A leucine on a helix of a Vibrio type III secretion protein lay at the centre of the site, surrounded by hydrophobic side chains from a three-helix minibinder of 63 residues. The binder also reached a strand, a second helix and the C-terminal loop of this target.

Target sequence: MIERLIAMGYLDTDSASDDSQWQGQCASRRLRWLQSEHYVTIGMQIEPPQNRLWSTQASLVLAVCEEGWDCSLENRDDEWVLWRCYPNKLDDEALISSIKMQLALSRYLEQELLKPVPASKPRIWRSKL

Starting binder sequence: QIDPKLSFSEALGLFSEKEKEDFREINESRIAYYREKIRQGEDTPETRIYLKLSQRLFAELSQ

A model of the two together, with the target as the first chain:
Amino acid sequence: MIERLIAMGYLDTDSASDDSQWQGQCASRRLRWLQSEHYVTIGMQIEPPQNRLWSTQASLVLAVCEEGWDCSLENRDDEWVLWRCYPNKLDDEALISSIKMQLALSRYLEQELLKPVPASKPRIWRSKL
Amino acid sequence: QIDPKLSFSEALGLFSEKEKEDFREINESRIAYYREKIRQGEDTPETRIYLKLSQRLFAELSQ
């Protein structure tokens, strides 16, 4: 599976360590993976904002994804990693689609979840001053 | 340390009623935000995923 991601140009492995084939980058996102007989587990490193509510809100996001996803969130040594397990026999289209979804979710948790957005209420008379 | 995986109901139980209302309103604003990005031509698979997430969260918080 990992070899297919490299061949398709989605994964750049760390060339400095040939024994560390389990680390690399995809779309500028740091990846790590664990290969087993039937599965590969891919982790995407995220750097969330320093906010006490982040992990609680991230849990809600992961819970709404539960029906189509089995992602888990790990914090180890001040590193946050979003993990997902993939079957080795996943075809190329499903693999690419699933990786793109995991990348989008990683970016959402890191950059969109706590991002301020304009209020939904109109403020018609406020801004003229 | 791995955060425990929670069901939606369990995760929601960590919020006060005020916090639930605030998160619902945030997701309502995000729906409008991502729809506007799509209308302006930023119609990407990523933007559509974010719209779906915001819609799912808003719907679940609005029950």

All structures and outcomes described here were predicted by computer, and none was tested experimentally. Each round mutated the parent sequence, meaning the best binder so far, and was judged against it.

Round 1 introduced Leu14Glu/Tyr50Ile/Arg56Phe. On the target, Thr56 had touched the leucine; Ala104, Tyr108 and Glu112 the tyrosine; and Val64 and Glu67 the arginine. Predicted affinity decreased sharply, and the mutant could not be placed reliably. Losing a salt bridge, hydrogen bonds and packing together may explain this, but no single mutation could be blamed.

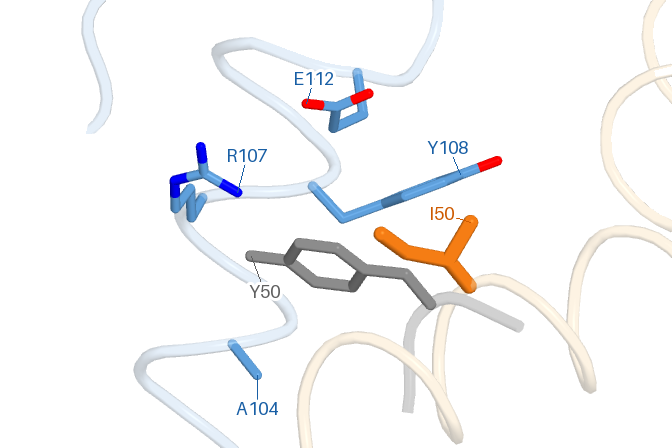
Tyr50Ile beside target Ala104, Tyr108 and Glu112, with the old side chain gray, the new one orange and target residues blue. Dashes in these pictures mark polar contacts in a single prediction; the text goes by what most predictions agree on, which may be fewer bonds.

In round 2, Asp3Ser replaced a loop residue resting on target Trp80. The change was predicted to be harmless but was not kept. The serine hydrogen-bonded to the backbone of target Leu73, perhaps trading one modest contact for another.

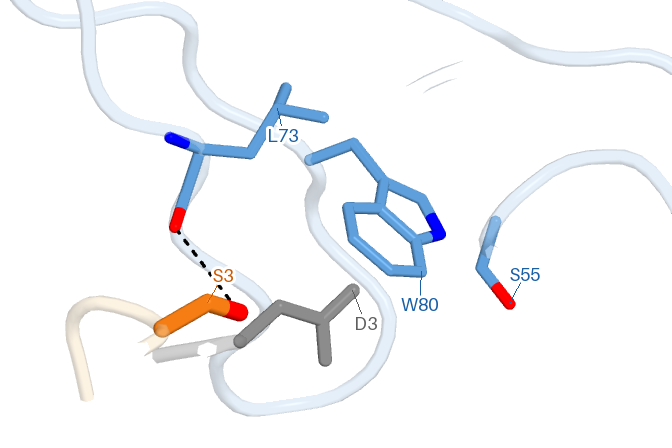
Asp3Ser near target Leu73 and Trp80.

Round 3 made Glu60Val in the third helix, where the glutamate had only grazed target Val64. Predicted affinity increased greatly, and the mutant became the parent sequence. The new side chain packed against that valine, probably suiting a hydrophobic patch better than a carboxylate, which is costly to remove from water. The binder's N-terminus also shifted its contacts.

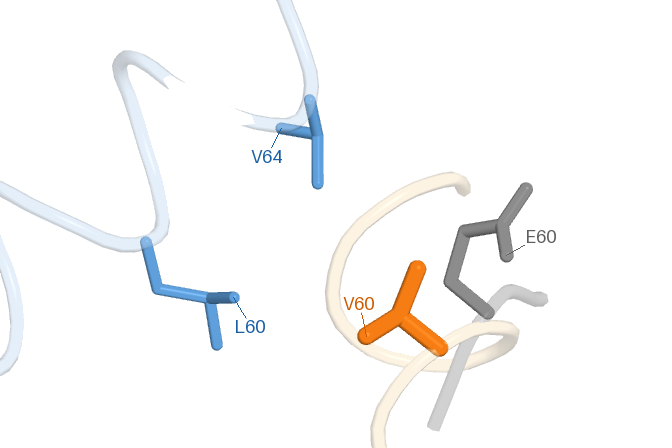
Glu60Val beside target Leu60 and Val64.

Phe15Gln, in round 4, altered a loop residue lying across target Thr56, Gln57 and Leu60. It was expected to reduce affinity severely. Glutamine found no lasting contact, suggesting that this surface needed the broad nonpolar ring.

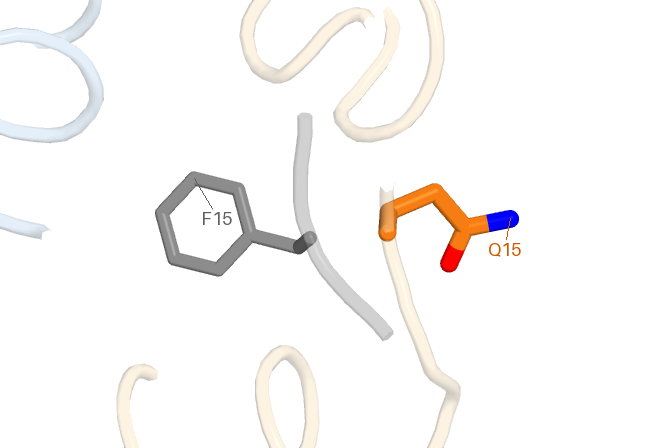
Phe15Gln, with the old binder superimposed on the new pose.

Round 5 tested Ile2Phe, at a loop position touching target Trp83. Predicted affinity was essentially unchanged, and the parent sequence stood. The ring lay against target Glu74 instead, while binder Gln1 reached target Arg76, apparently an even exchange.

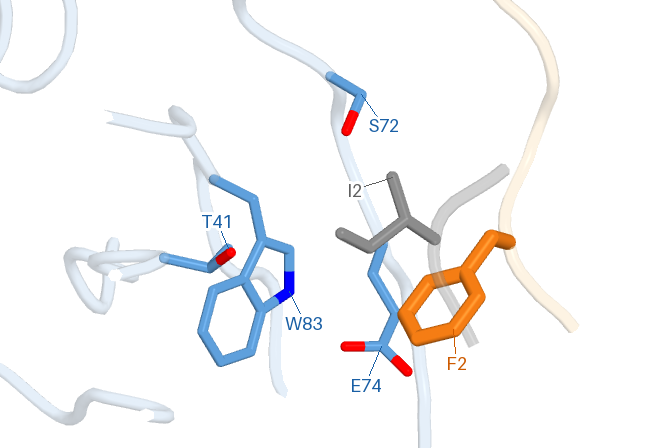
Ile2Phe among target Ser72, Glu74 and Trp83.

Round 6 combined Lys5Leu/Asn27Gly/Leu53Arg. The lysine had hydrogen-bonded to the backbone of target Leu62, the asparagine had brushed target Tyr108, and the leucine had rested on target Trp69 and Tyr108. The set was predicted to be very harmful. No dependable pose emerged; a charge in an aromatic site, a helix-weakening glycine and the missing lysine were all plausible causes.

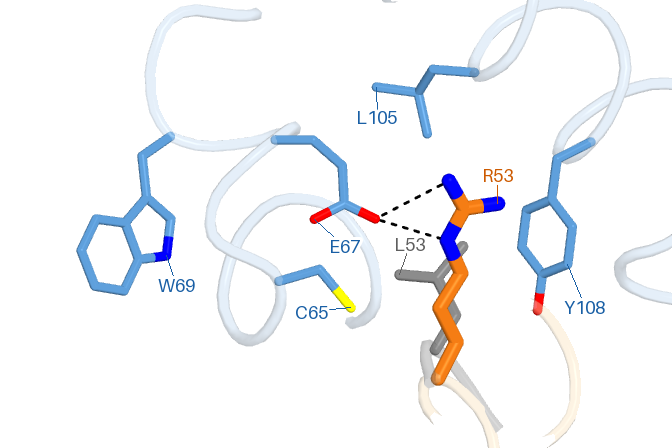
Leu53Arg near target Trp69, Leu105 and Tyr108.

In round 7, Lys5Ala alone shortened that loop lysine, which had packed against target Leu62 as well as bonding to it. Predicted affinity decreased steeply. Alanine scarcely reached target Cys71, and binder Glu19 lost its salt bridge to target Arg52. A long side chain able to donate hydrogen bonds may have helped seat the whole binder.

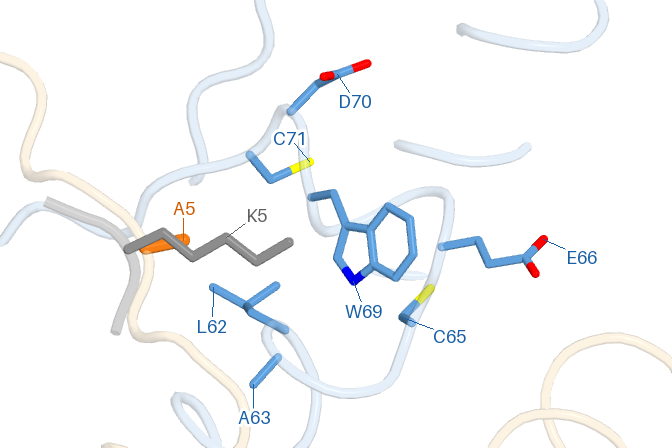
Lys5Ala near target Leu62, Trp69 and Cys71.

Round 8 introduced Asp3Ile/Ile26Tyr/Ile49Phe. The aspartate had skimmed the target strand, binder Ile26 had just reached target Val117, and binder Ile49 had touched target Trp69 and Met101. The combination was expected to enhance affinity and became the parent sequence. The new isoleucine paired its backbone with target Leu73 and packed against target Trp80. The tyrosine hydrogen-bonded to the backbone of target Glu112 and Lys115, while the phenylalanine spread over target Cys65, Glu67, Met101, Ala104 and Leu105. Fuller packing probably helped, although the credit could not be divided.

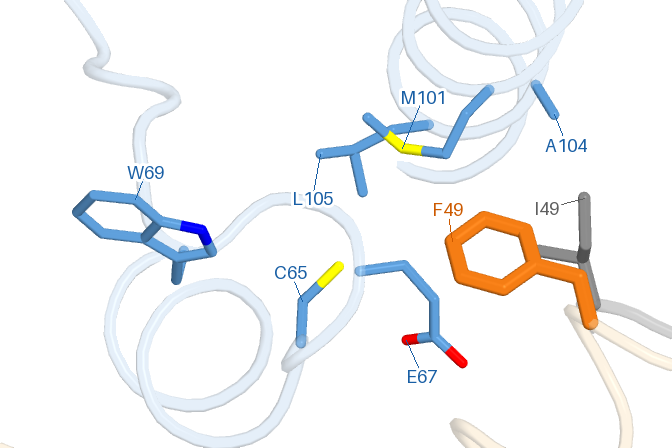
Ile49Phe among target Cys65, Met101, Ala104 and Leu105.

Gln1Asn/Ile3Val/Ser29Asn followed in round 9. The first two residues had paired with the backbone of target Asn75 and Leu73, and the serine had lightly touched the target's C-terminal loop. Predicted affinity held level, so the mutations were dropped. Both pairings survived, as main-chain bonds often do, and new hydrogen bonds from binder Asn29 to target Ser120 brought no evident benefit.

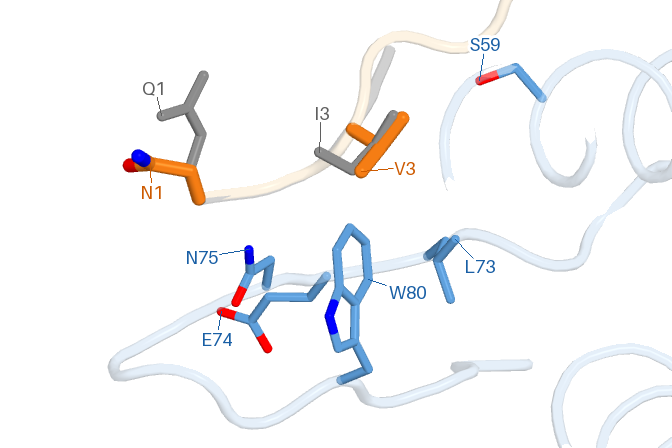
Gln1Asn/Ile3Val alongside target Leu73, Asn75 and Trp80.

Round 10 made Ile2Phe/Phe8Val/Arg30Lys. On the target, Glu74 had met the isoleucine, Ala63 and Val64 the phenylalanine, and Glu112 and Val117 the arginine. These mutations were predicted to be helpful and entered the parent sequence. Binder Phe2 covered target Ser72, Glu74 and Trp83, and the valine retained target Ala63. The lysine bonded to the backbone of target Glu112, replacing a salt bridge to that residue. Since Ile2Phe alone had been neutral, the gain presumably depended on its companions or on the altered parent sequence.

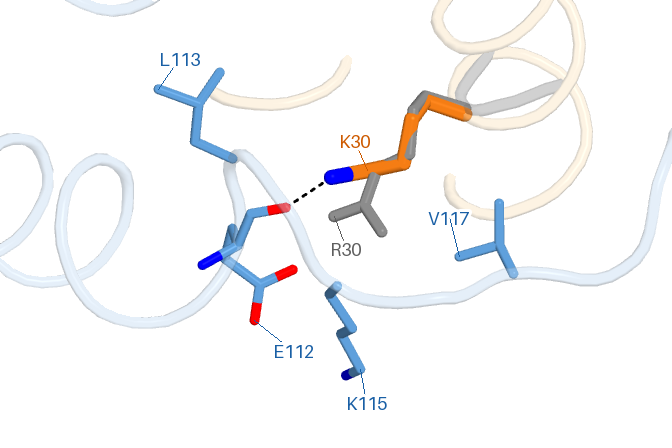
Arg30Lys beside target Glu112, Lys115 and Val117.

In round 11, Tyr26Leu removed a second-helix ring that had packed along the target's C-terminal loop and bonded to the backbone of target Glu112, Leu113 and Lys115. It was predicted to be harmless, though it was not adopted. Leucine made only glancing contact, but binder Lys30 gained a bond to the backbone of target Lys115, possibly compensating.

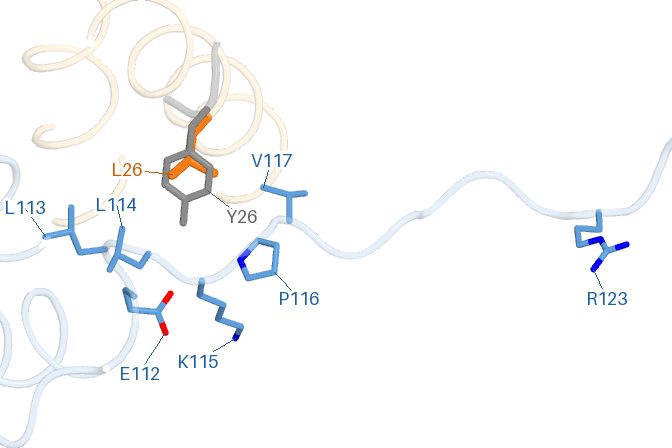
Tyr26Leu near target Leu113, Lys115 and Val117.

Round 12 replaced the same tyrosine through Tyr26Ile. Again predicted affinity hardly moved, and the parent sequence remained. Isoleucine made no persistent contact, so the tyrosine's extensive interactions appeared dispensable.

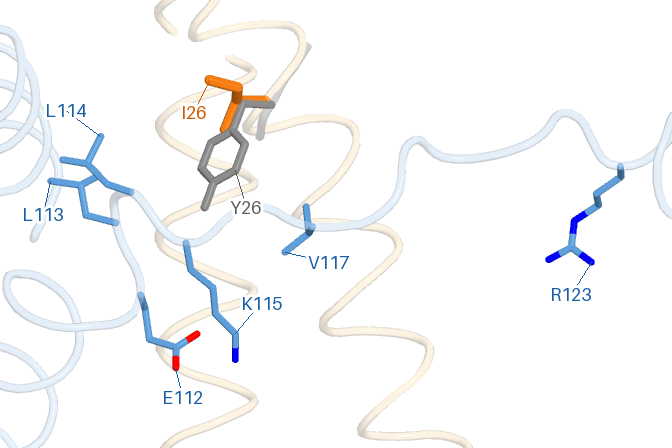
Tyr26Ile near target Glu112, Leu114 and Val117.

Round 13 altered the third helix with Tyr50Ile/Arg56Lys/Val60Trp. The tyrosine had bonded to the backbone of target Ala104, the arginine had formed a salt bridge with target Glu67, and the valine had touched target Leu60 and Val64. Predicted affinity decreased. Isoleucine still met target Tyr108 and Glu112 but lost the hydrogen bond, while lysine and tryptophan each kept only target Val64. Any of these losses could have contributed.

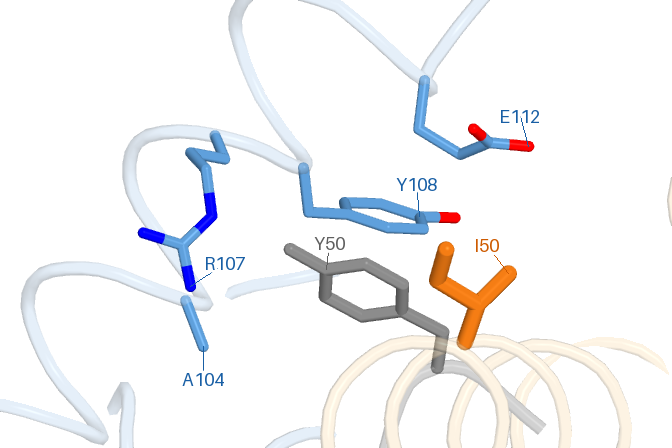
Tyr50Ile among target Ala104, Arg107, Tyr108 and Glu112.

Round 14 tested Tyr33Phe/Tyr34Glu/Leu57Tyr. The tyrosines had hydrogen-bonded to target Lys115 and Glu112, respectively, and the leucine had nestled among target Leu60, Val61 and Val64. The set was expected to reduce affinity greatly. Both bonds vanished, although the new tyrosine kept the leucine's partners. Repulsion between binder Glu34 and target Glu112, or crowding by the larger ring, may have added to the cost.

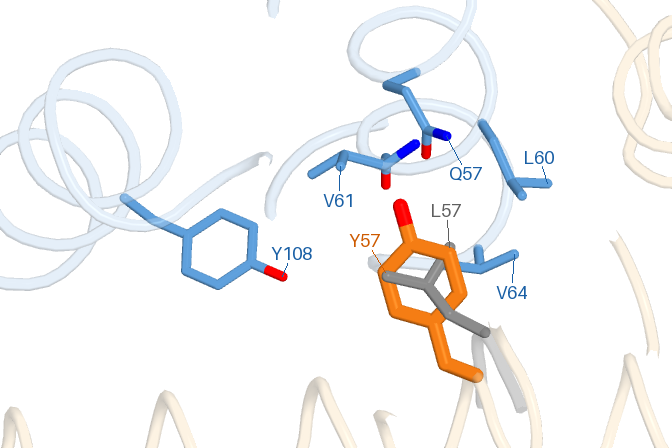
Leu57Tyr against target Leu60, Val61 and Val64.

In round 15, Tyr26Glu/Phe49Asp/Leu57Tyr changed the same leucine, the tyrosine on the target's C-terminal loop, and the phenylalanine spanning target Cys65, Glu67, Ala104 and Leu105. This was predicted to be harmful. The glutamate had no stable partner, the aspartate retained only target Ala104, and the new tyrosine bonded to target Gln57. Placing a charge on a largely nonpolar patch near target Glu67 was a plausible cause, but Leu57Tyr could not be excluded.

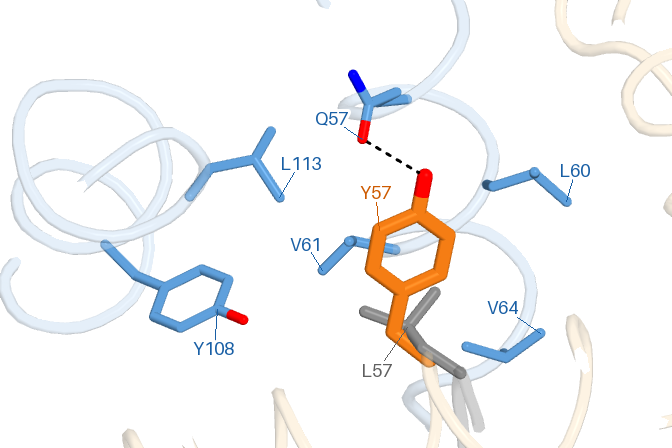
Leu57Tyr among target Gln57, Leu60, Val61 and Leu113.

Round 16 combined Phe2Tyr/Lys30Tyr/Tyr50Leu. On the target, Ser72, Glu74 and Trp83 had contacted the phenylalanine; Glu112 and Val117 the lysine; and Ala104, Tyr108 and Glu112 the tyrosine. The mutations were expected to reduce affinity. Binder Tyr2 lacked the tryptophan contact, binder Tyr30 packed without hydrogen bonding, and binder Leu50 touched only target Tyr108. The lost bonds to the target backbone may have mattered.

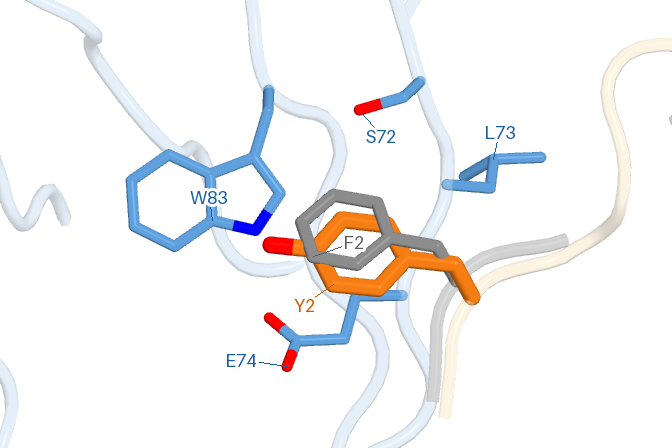
Phe2Tyr beside target Ser72, Glu74 and Trp83.

Round 17 introduced Phe2Tyr/Tyr26Glu/Thr47Met, changing the rings on the target's strand and C-terminal loop, plus a third-helix threonine with no regular partner. Predicted affinity stayed about the same, and the parent sequence was retained. Binder Tyr2 touched target Glu74, the new glutamate grazed target Gln57, and methionine remained unengaged. This tolerance suggested that the losses in rounds 15 and 16 arose from their other mutations.

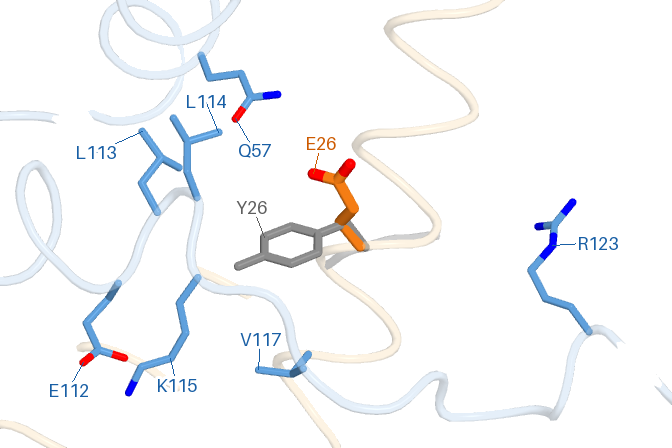
Tyr26Glu near target Gln57, Lys115 and Val117.

The best design was therefore that of round 10, carrying Ile2Phe/Asp3Ile/Phe8Val/Ile26Tyr/Arg30Lys/Ile49Phe/Glu60Val. Its interface was modelled with confidence, and its predicted affinity was far above that of the starting binder.

Final binder sequence: QFIPKLSVSEALGLFSEKEKEDFREYNESKIAYYREKIRQGEDTPETRFYLKLSQRLFAVLSQ

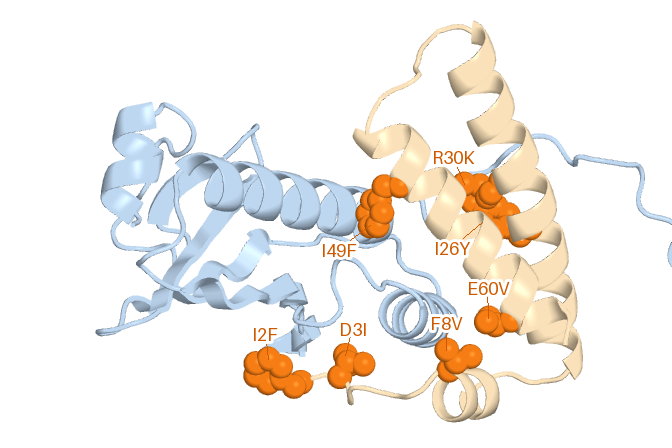
The final complex, with the target pale blue, the binder pale orange and side chains that differ from the start as orange spheres.

Overall, the predictions favored nonpolar cover for the target helix bearing Leu60 and Val64. The clearest evidence, from single mutations, supported a compact hydrophobic residue at binder position 60, an aromatic ring at 15 and, at 5, a lysine able to reach the target backbone. Combined mutations gave weaker support to hydrophobic binder residues at 3, 49, 53 and 57, and to the polar contacts of binder Tyr33, Tyr34, Tyr50 and Arg56. Binder positions 2 and 26 accepted varied side chains, showing that a residue with many contacts need not be essential. The changes to avoid, by these predictions, were polar or charged groups on the hydrophobic patches, truncation of binder Lys5 and, less certainly, replacement of binder Tyr50 or Leu57.